# Reshaping a nanobody against an Imm33 domain protein

At the centre of the site lay a phenylalanine, set on a strand of the target and met by the nanobody's CDR2 and CDR3 loops alike. The target was an immunity protein Imm33 domain-containing protein from Pseudomonadota. Nothing was measured at the bench: every structure and every effect on binding was computed.

The target sequence: MLNPKIFSLPEEELPVKDVPQGYAIVSDQVAKEGMPIRFLYREEPDAAFPPDSGWRMFSGFEDDDYADNADNFHFYSLQRMANYQPAIAKLLHSPTGSVFEQDLHQPDFVAVSDWEIPQE

The starting nanobody: QVQLQESGGGSVQPGGSLTLSCAASGYISDSGFMGWFRQAPGKENEGVAAILTFNDETTYADSVKGRFTISRDNAKDTVYLRMNSLKPEDTAIYYCASVEIGGSSGKLTDYWGQGTQVTVSS

Backbone model:
Amino acid sequence: MLNPKIFSLPEEELPVKDVPQGYAIVSDQVAKEGMPIRFLYREEPDAAFPPDSGWRMFSGFEDDDYADNADNFHFYSLQRMANYQPAIAKLLHSPTGSVFEQDLHQPDFVAVSDWEIPQE
Amino acid sequence: QVQLQESGGGSVQPGGSLTLSCAASGYISDSGFMGWFRQAPGKENEGVAAILTFNDETTYADSVKGRFTISRDNAKDTVYLRMNSLKPEDTAIYYCASVEIGGSSGKLTDYWGQGTQVTVSS
Repeated sequence: MLNPKIFSLPEEELPVKDVPQGYAIVSDQVAKEGMPIRFLYREEPDAAFPPDSGWRMFSGFEDDDYADNADNFHFYSLQRMANYQPAIAKLLHSPTGSVFEQDLHQPDFVAVSDWEIPQE
Repeated sequence: QVQLQESGGGSVQPGGSLTLSCAASGYISDSGFMGWFRQAPGKENEGVAAILTFNDETTYADSVKGRFTISRDNAKDTVYLRMNSLKPEDTAIYYCASVEIGGSSGKLTDYWGQGTQVTVSS
């Protein structure tokens, strides 16, 4: 069943505008279980797949076993994710290599400068 | 492993229509998309249309919006690209692709067909 917080409207009717084109990889904890995005980063998109924005979005509660299971992740458009959680909309314009996190008890996202994108 | 086989290419006059088919064999993950890409002579490969395997949501390149339609059959083993109002600039080799998330975040695995030629001659 599609998450109504993400799929209640056709994409062209979504109210938050000025969002880059493309798709993010999003944890099911966010997109299916409804948790807020608390950690997101942008890696280099795969040049062979233009829809990939490079953005990866997480609840912050994914442990290593969860994160290593590809079945726990799906593609969602940046427009849908920005309308799911408007606070990230301006962050989505950030360049590759950008990393942001939001503490559980604070509303603002903070840029993270010394975190490296995980390797498998 | 997924193998992809395109069909339906050919030659057509401007304003004409064609429908491309892509038959998939093997497992198609719901954690990805299937799509069509094209490469014209002397140009880089470009995305044309994609359909998410999870929810059948579609996206299109601006150059084809309103003219092309991507769809998938109910068995979800065949993807179609219906191309209407074809123009000479649509001339290209069209490739079907299946892209899935292959590990932890950021790792993609892709499978490609061999391509089918579409020629729109004036």

Residues were numbered sequentially along each chain, without an antibody scheme, which made that phenylalanine Phe75. Binder residues Leu52, Ile101 and Leu108 gathered around it, while Asp30 and Ser31 in CDR1 hydrogen-bonded to the target's neighbouring His74. Every substitution was made in the binder, and each mutant was built on and compared with the current lead, the best design up to that point.

## Ser31 to Gly, Phe54 to His and Gly103 to Val

The first mutant combined Ser31 to Gly, Phe54 to His and Gly103 to Val, and was predicted to be neutral. Glycine gave up the serine's hydrogen bonds to target His74 and the backbone of Ala70 and Phe73. In CDR2, histidine kept the packing on target His74 and Tyr76, left Leu2 and bonded to the Phe75 backbone. The CDR3 valine settled against target Asp68. Gains may have offset losses.

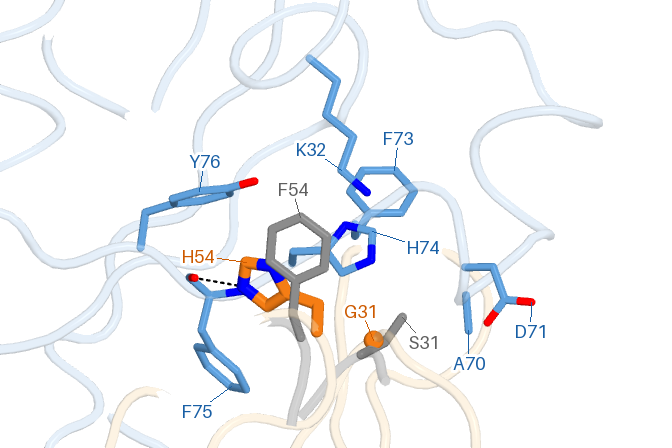
Phe54 to His and Ser31 to Gly, with old side chains in gray, new ones in orange, and target residues including Ala70, His74 and Tyr76 in blue. Only one of the repeated predictions is pictured each time, with dashes for its possible hydrogen bonds; a bond that most other predictions lack is treated as absent in the text.

## Phe54 to Trp

Phe54 to Trp ranked level with the starting design. Like histidine, tryptophan carries a ring NH, and it too traded contact with target Leu2 for a hydrogen bond to the Phe75 backbone while staying on His74 and Tyr76. Binder Ser31 lost its bond to target His74.

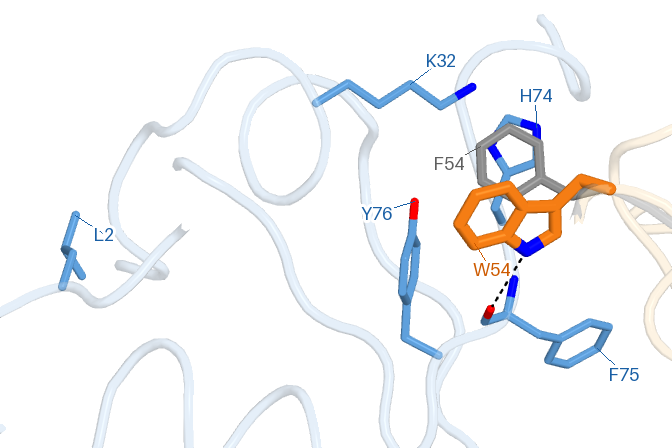
Phe54 to Trp beside target Leu2, His74, Phe75 and Tyr76.

## Gly103 to Ala

Gly103 to Ala was predicted to be tolerated, with no gain. Glycine had only grazed target Ala67, Asp68 and Ala70, and the added methyl group found no firmer hold. The bond from binder Ser31 to target His74 again disappeared, suggesting that it was dispensable.

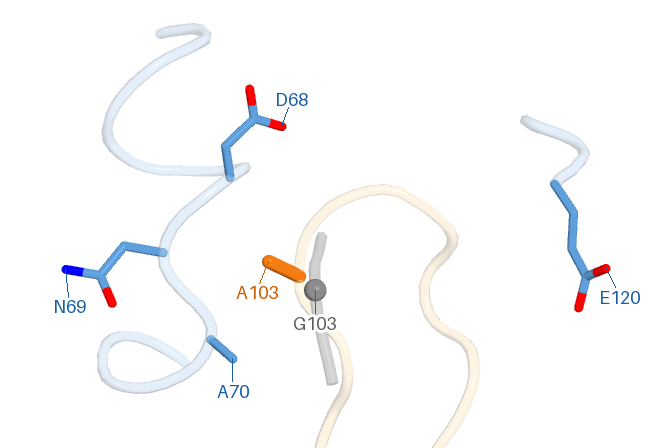
Gly103 to Ala near target Asp68, Asn69 and Ala70.

## Gly103 to Arg

With Gly103 to Arg, the nanobody was predicted to bind worse. A positive charge near target Asp68 might have looked attractive, but the mutant could not be placed reliably. Since alanine had been accepted, as had valine in combination, arginine's length or charge was the likely difficulty.

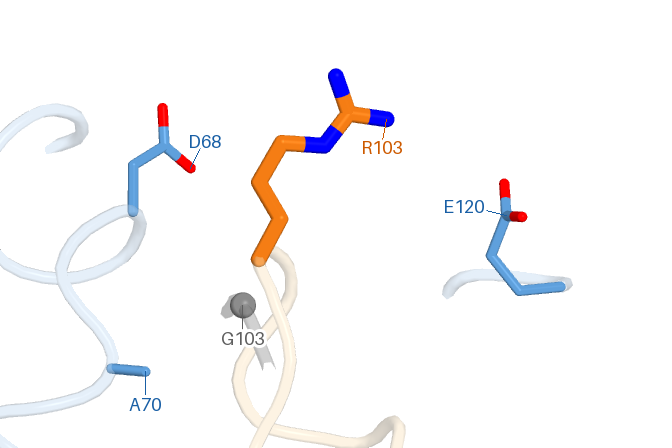
Gly103 to Arg with target Asp68, Ala70 and Glu120.

## Ile101 to Val

Ile101 to Val was predicted to be deleterious. From CDR3, the isoleucine had nestled among target Ile25, Ala70, Phe73, His74 and Phe75, a largely hydrophobic patch. No dependable structure emerged for valine, which, being a carbon shorter, may have underfilled that space. The starting design remained the current lead.

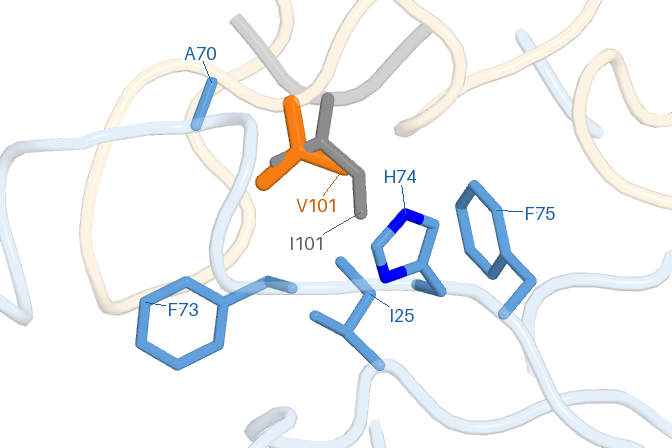
Ile101 to Val among target Ile25, Phe73, His74 and Phe75.

## Phe33 to Tyr, Phe54 to Val and Gly106 to Leu

Together, Phe33 to Tyr, Phe54 to Val and Gly106 to Leu were predicted to be beneficial, and all were carried forward. In CDR3, glycine had merely skimmed the surface, whereas leucine lay against target Ile25, Arg56, Phe58 and Phe73. In CDR1, tyrosine kept the contact with target Phe49 and added packing on Ala48 and a hydrogen bond to its backbone. Binder Leu108 also reached that alanine. The smaller Val54 held on to target His74 but left Leu2 and Tyr76.

Covering nonpolar surface with the new leucine was a plausible source of the gain, although no mutant isolated it.

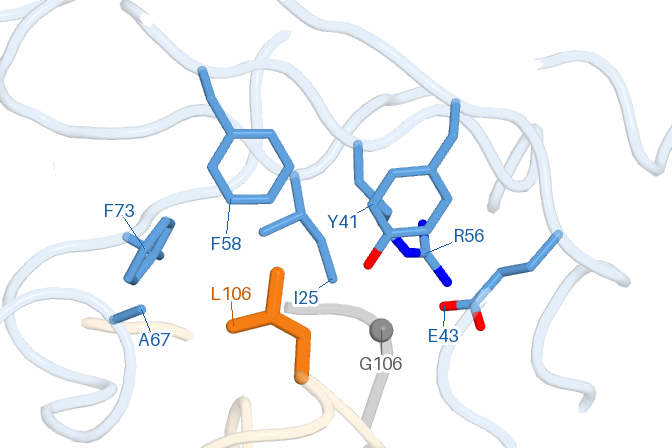
Gly106 to Leu with target Ile25, Arg56, Phe58 and Phe73.

## Ser31 to Met, Val54 to Trp and Ile101 to Tyr

The mutant bearing Ser31 to Met, Val54 to Trp and Ile101 to Tyr ranked far lower than the new lead, and its placement was uncertain. Methionine removed a hydroxyl that had bonded to the target backbone, and tyrosine brought a large, polar-tipped ring to the isoleucine's hydrophobic patch. Tryptophan at 54 had been tolerated earlier, so suspicion fell on the other substitutions.

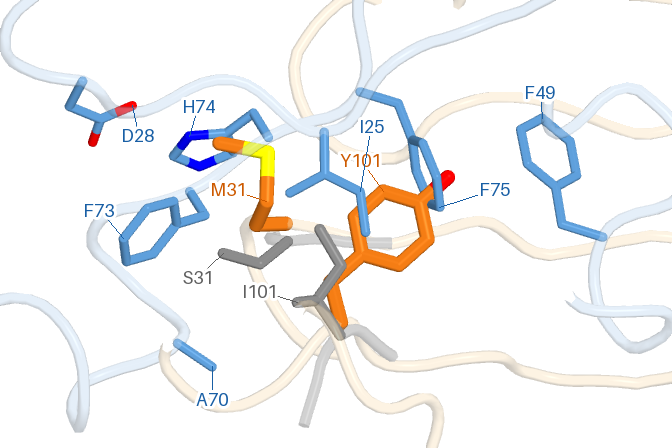
Ile101 to Tyr and Ser31 to Met, laid onto the earlier design's pose, with target Ile25, Ala70, Phe73 and Phe75.

## Tyr33 to Trp

Tyr33 to Trp was predicted to be neutral. The larger ring stayed on target Phe49 and reached Phe75, but lost the hydrogen bond and packing at Ala48, which binder Leu108 also left. New aromatic contact perhaps made up the difference.

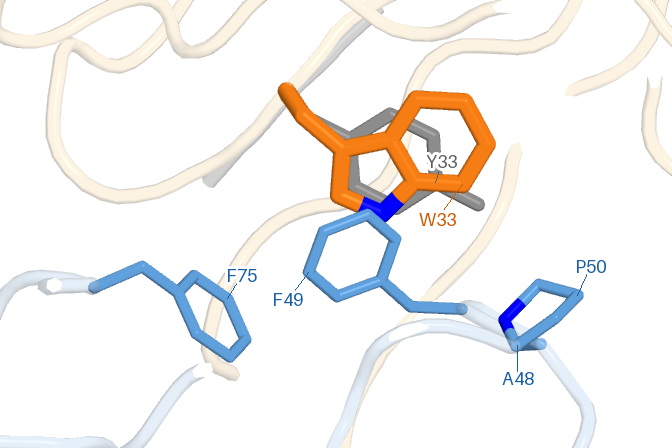
Tyr33 to Trp beside target Ala48, Phe49, Pro50 and Phe75.

## Tyr33 to Phe

The reversal, Tyr33 to Phe, ranked about the same as the current lead. Without its hydroxyl, the ring let go of target Ala48 and rested on Phe49 alone. That hydrogen bond was therefore unlikely to explain the earlier gain. Tyrosine stayed in the lead.

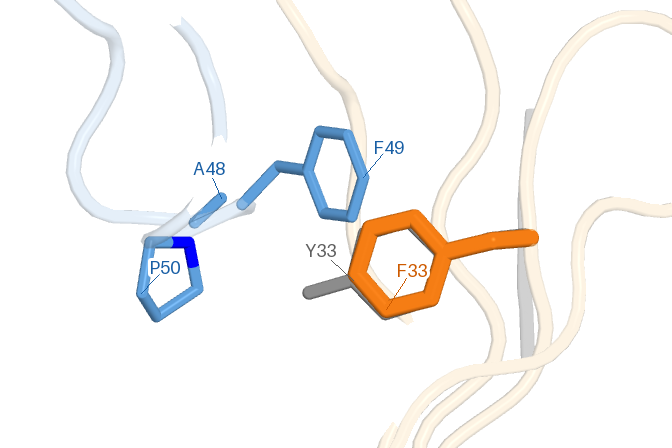
Tyr33 to Phe beside target Ala48, Phe49 and Pro50.

## Ile101 to Thr

Ile101 to Thr was predicted to be severely damaging, and gave no trustworthy complex. Threonine is branched like isoleucine, but shorter and polar. In place of the snug fit against target Ile25, Phe73 and Phe75, it probably offered both a gap and a poorly satisfied hydroxyl.

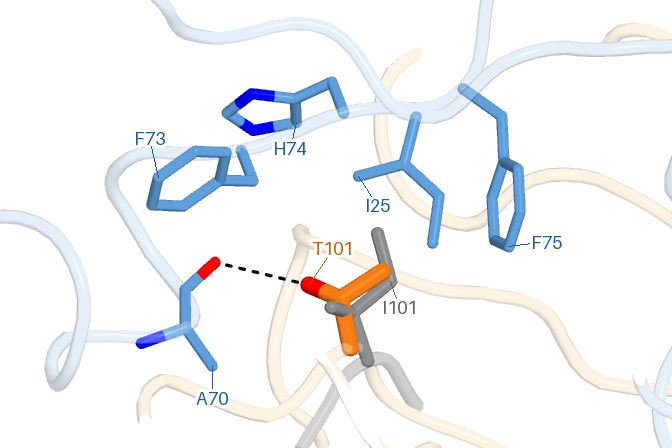
Ile101 to Thr among target Ile25, Ala70, Phe73 and Phe75.

## Ser31 to Phe

After Ser31 to Phe, the nanobody was predicted to bind far worse. Serine had sat close enough to hydrogen-bond with the backbone of target Ala70 and Phe73. The mutant's geometry was unresolved, but glycine's earlier acceptance in combination pointed to crowding more than to lost bonds.

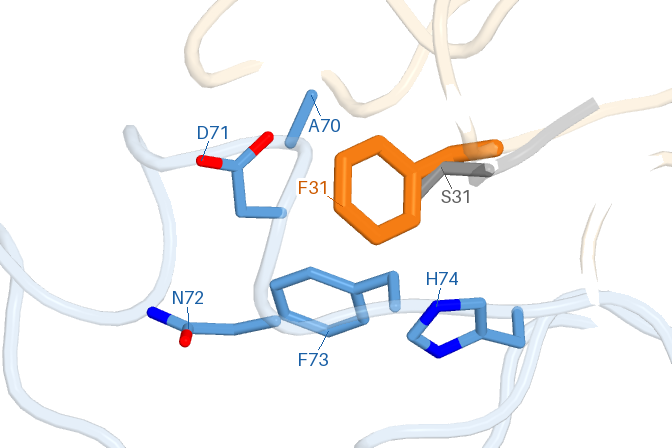
Ser31 to Phe with target Ala70, Asp71, Phe73 and His74.

## Tyr33 to Glu, Ile101 to Phe and Gly103 to Asn

Combining Tyr33 to Glu, Ile101 to Phe and Gly103 to Asn was predicted to be strongly deleterious, with no reliable contacts to inspect. Glutamate put a charge where a ring had met target Phe49, and phenylalanine put a rigid ring where isoleucine had fitted. Either could have done harm, and the asparagine's share could not be separated.

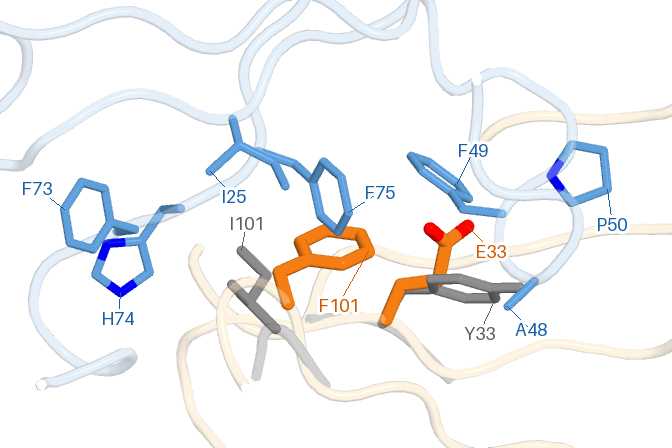
Ile101 to Phe and Tyr33 to Glu, superimposed on the earlier design's pose, with target Ile25, Phe49, Phe73 and Phe75.

## Ser104 to Asn

Ser104 to Asn was predicted to be advantageous, and this mutant became the current lead. The CDR3 serine had leaned on target Asp68, yet asparagine made no lasting contact with the target. Its contacts did not explain the improvement.

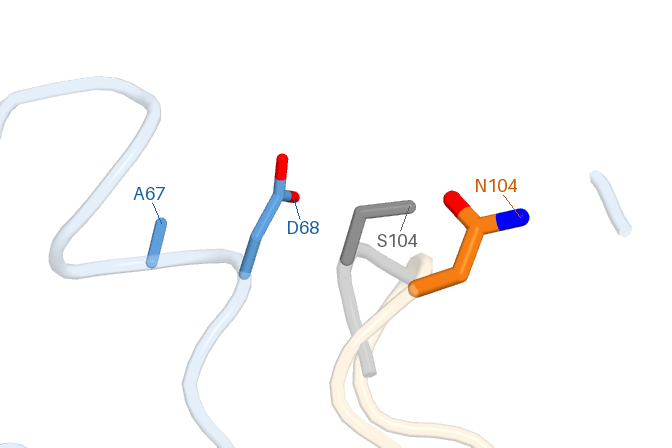
Ser104 to Asn near target Ala67 and Asp68.

## Tyr33 to Trp, alongside Asn104

Made on this new lead, Tyr33 to Trp ranked lower. Here tyrosine had been modelled differently, bonding to the backbone of target Phe49 and touching Pro50 and Phe75. Tryptophan simply rested on Phe49, and fresh contacts from binder Val99 and Asp110 to target Ala48 apparently did not compensate. The same substitution could thus fare differently as its surroundings changed.

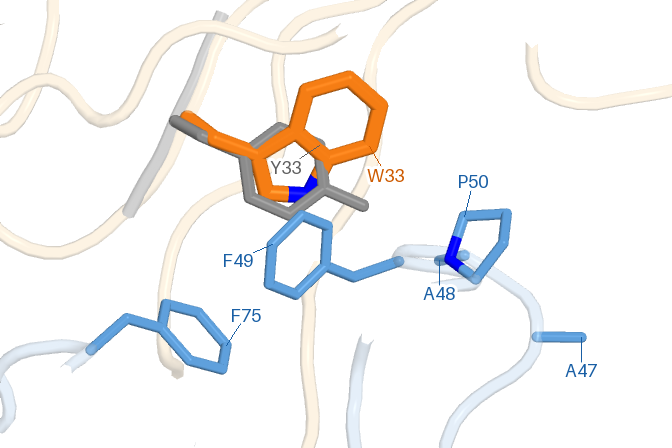
Tyr33 to Trp with target Ala48, Phe49, Pro50 and Phe75.

## Leu108 to Phe

Leu108 to Phe was predicted to be highly damaging. This CDR3 leucine had fitted against target Asp46 and Phe75, with its own backbone hydrogen-bonded to the aspartate. The mutant found no convincing arrangement. As phenylalanine is also hydrophobic, size and shape probably mattered here.

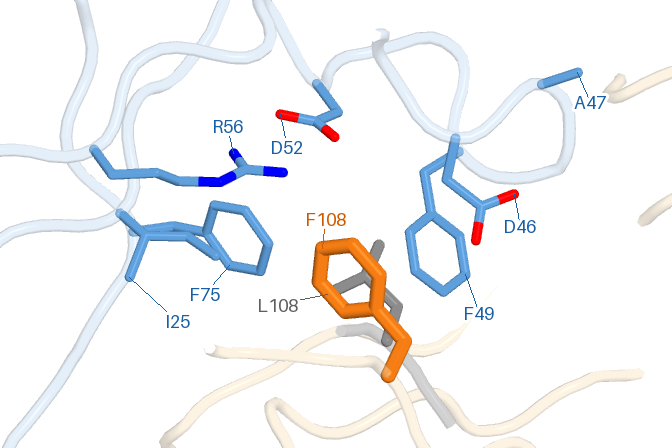
Leu108 to Phe among target Asp46, Phe49, Arg56 and Phe75.

## Tyr33 to Phe, Val54 to Phe and Ser105 to Pro

A mutant with Tyr33 to Phe, Val54 to Phe and Ser105 to Pro was predicted to bind worse. Position 33 lost its hydrogen bond to the target's Phe49 backbone, while Phe54 touched target His74 and Tyr76, as valine had in this lead. Proline exchanged serine's bond to the target's Gln119 backbone for packing on Glu120.

Binder Asn104 gained contacts with target Ala67 and Asp68, and binder Asp110 with target Ala48, without rescuing the design. Both phenylalanines had served in earlier designs, so proline's constraint on CDR3 was a reasonable but unproven suspect.

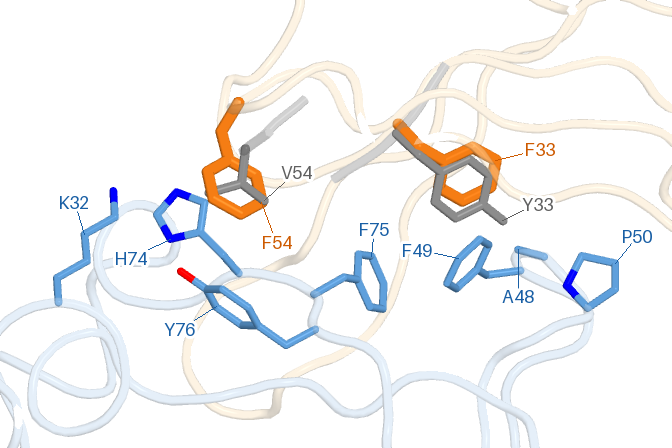
Tyr33 to Phe and Val54 to Phe with target Phe49, Pro50, His74 and Tyr76.

## Ser31 to Asn

Ser31 to Asn was predicted to be tolerated, leaving the lead unchanged. Asparagine kept the bond to the target's Ala70 backbone, lost that to Phe73 and lay against His74. Elsewhere, binder Tyr33 and Ala50 reached target Pro51, while binder Leu108 lost its backbone bond to target Asp46. A modest polar side chain seemed to fit where phenylalanine had not.

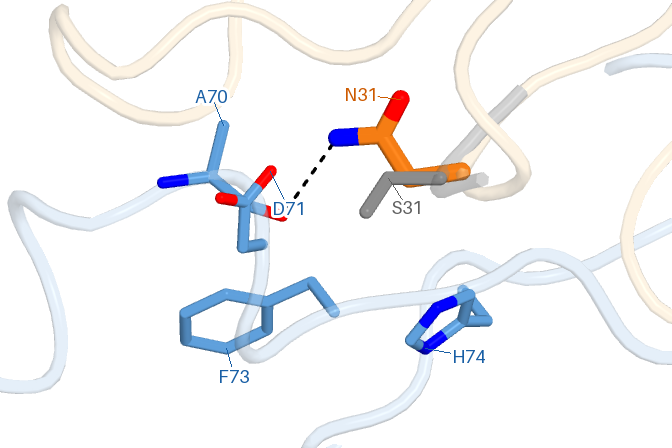
Ser31 to Asn beside target Ala70, Phe73 and His74.

## Leu52 to Ile

Leu52 to Ile ranked higher and was kept. The CDR2 leucine had touched target Tyr23 and Phe75; isoleucine preserved those contacts and added Phe49. Moving the branch point, with no change in size, apparently suited this aromatic cluster better.

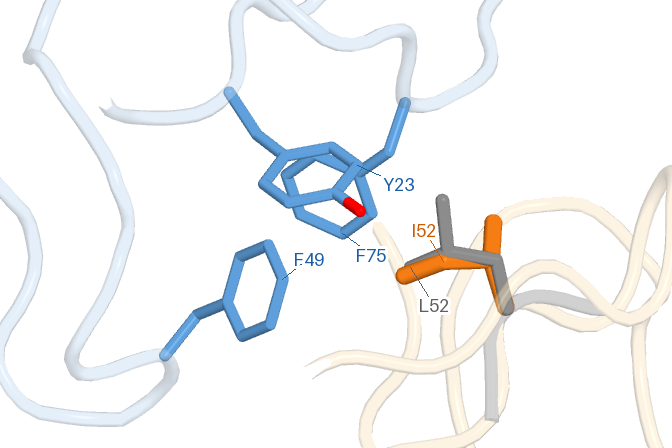
Leu52 to Ile among target Tyr23, Phe49 and Phe75.

## The final design

The best design overall carried Phe33 to Tyr, Leu52 to Ile, Phe54 to Val, Ser104 to Asn and Gly106 to Leu. It was predicted to bind far better than the start, with moderate confidence in the modelled interface.

Its sequence: QVQLQESGGGSVQPGGSLTLSCAASGYISDSGYMGWFRQAPGKENEGVAAIITVNDETTYADSVKGRFTISRDNAKDTVYLRMNSLKPEDTAIYYCASVEIGGNSLKLTDYWGQGTQVTVSS

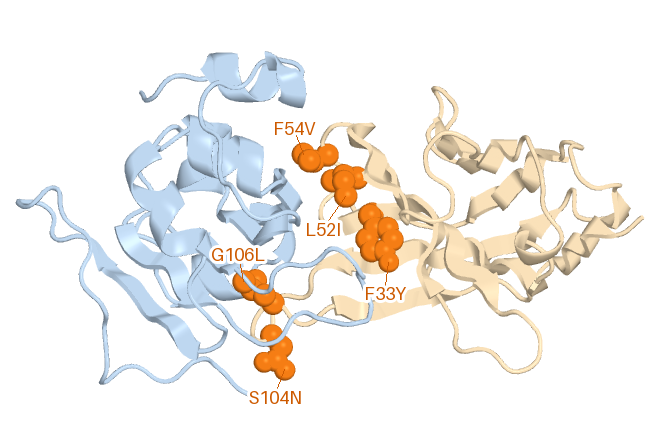
The whole final complex, with the target in pale blue, the binder in pale orange and side chains that differ from the start as orange spheres.

## What this target wanted from a binder

The predictions favored closely fitted aliphatic side chains over the target's hydrophobic surface around Phe75. In the binder, that meant isoleucine at 101, where every mutant ranked lower, isoleucine at 52 and leucine at 108. Leucine at 106 extended the cover to target Phe58, though its benefit was seen only in combination.

Around that core, they favored a small or compact polar residue at binder position 31, and tyrosine or phenylalanine at 33, facing target Phe49. Position 54 was permissive, and asparagine was preferred to serine at 104 for unclear reasons. Binder Asp30 bonded to target His74 and binder Glu57 formed a salt bridge with target Arg80, but neither was varied.

The changes to avoid, by these predictions, were a shorter or polar side chain at 101, and probably a ring there too; phenylalanine at 31 or 108; arginine at 103; and tryptophan at 33 once Asn104 was present.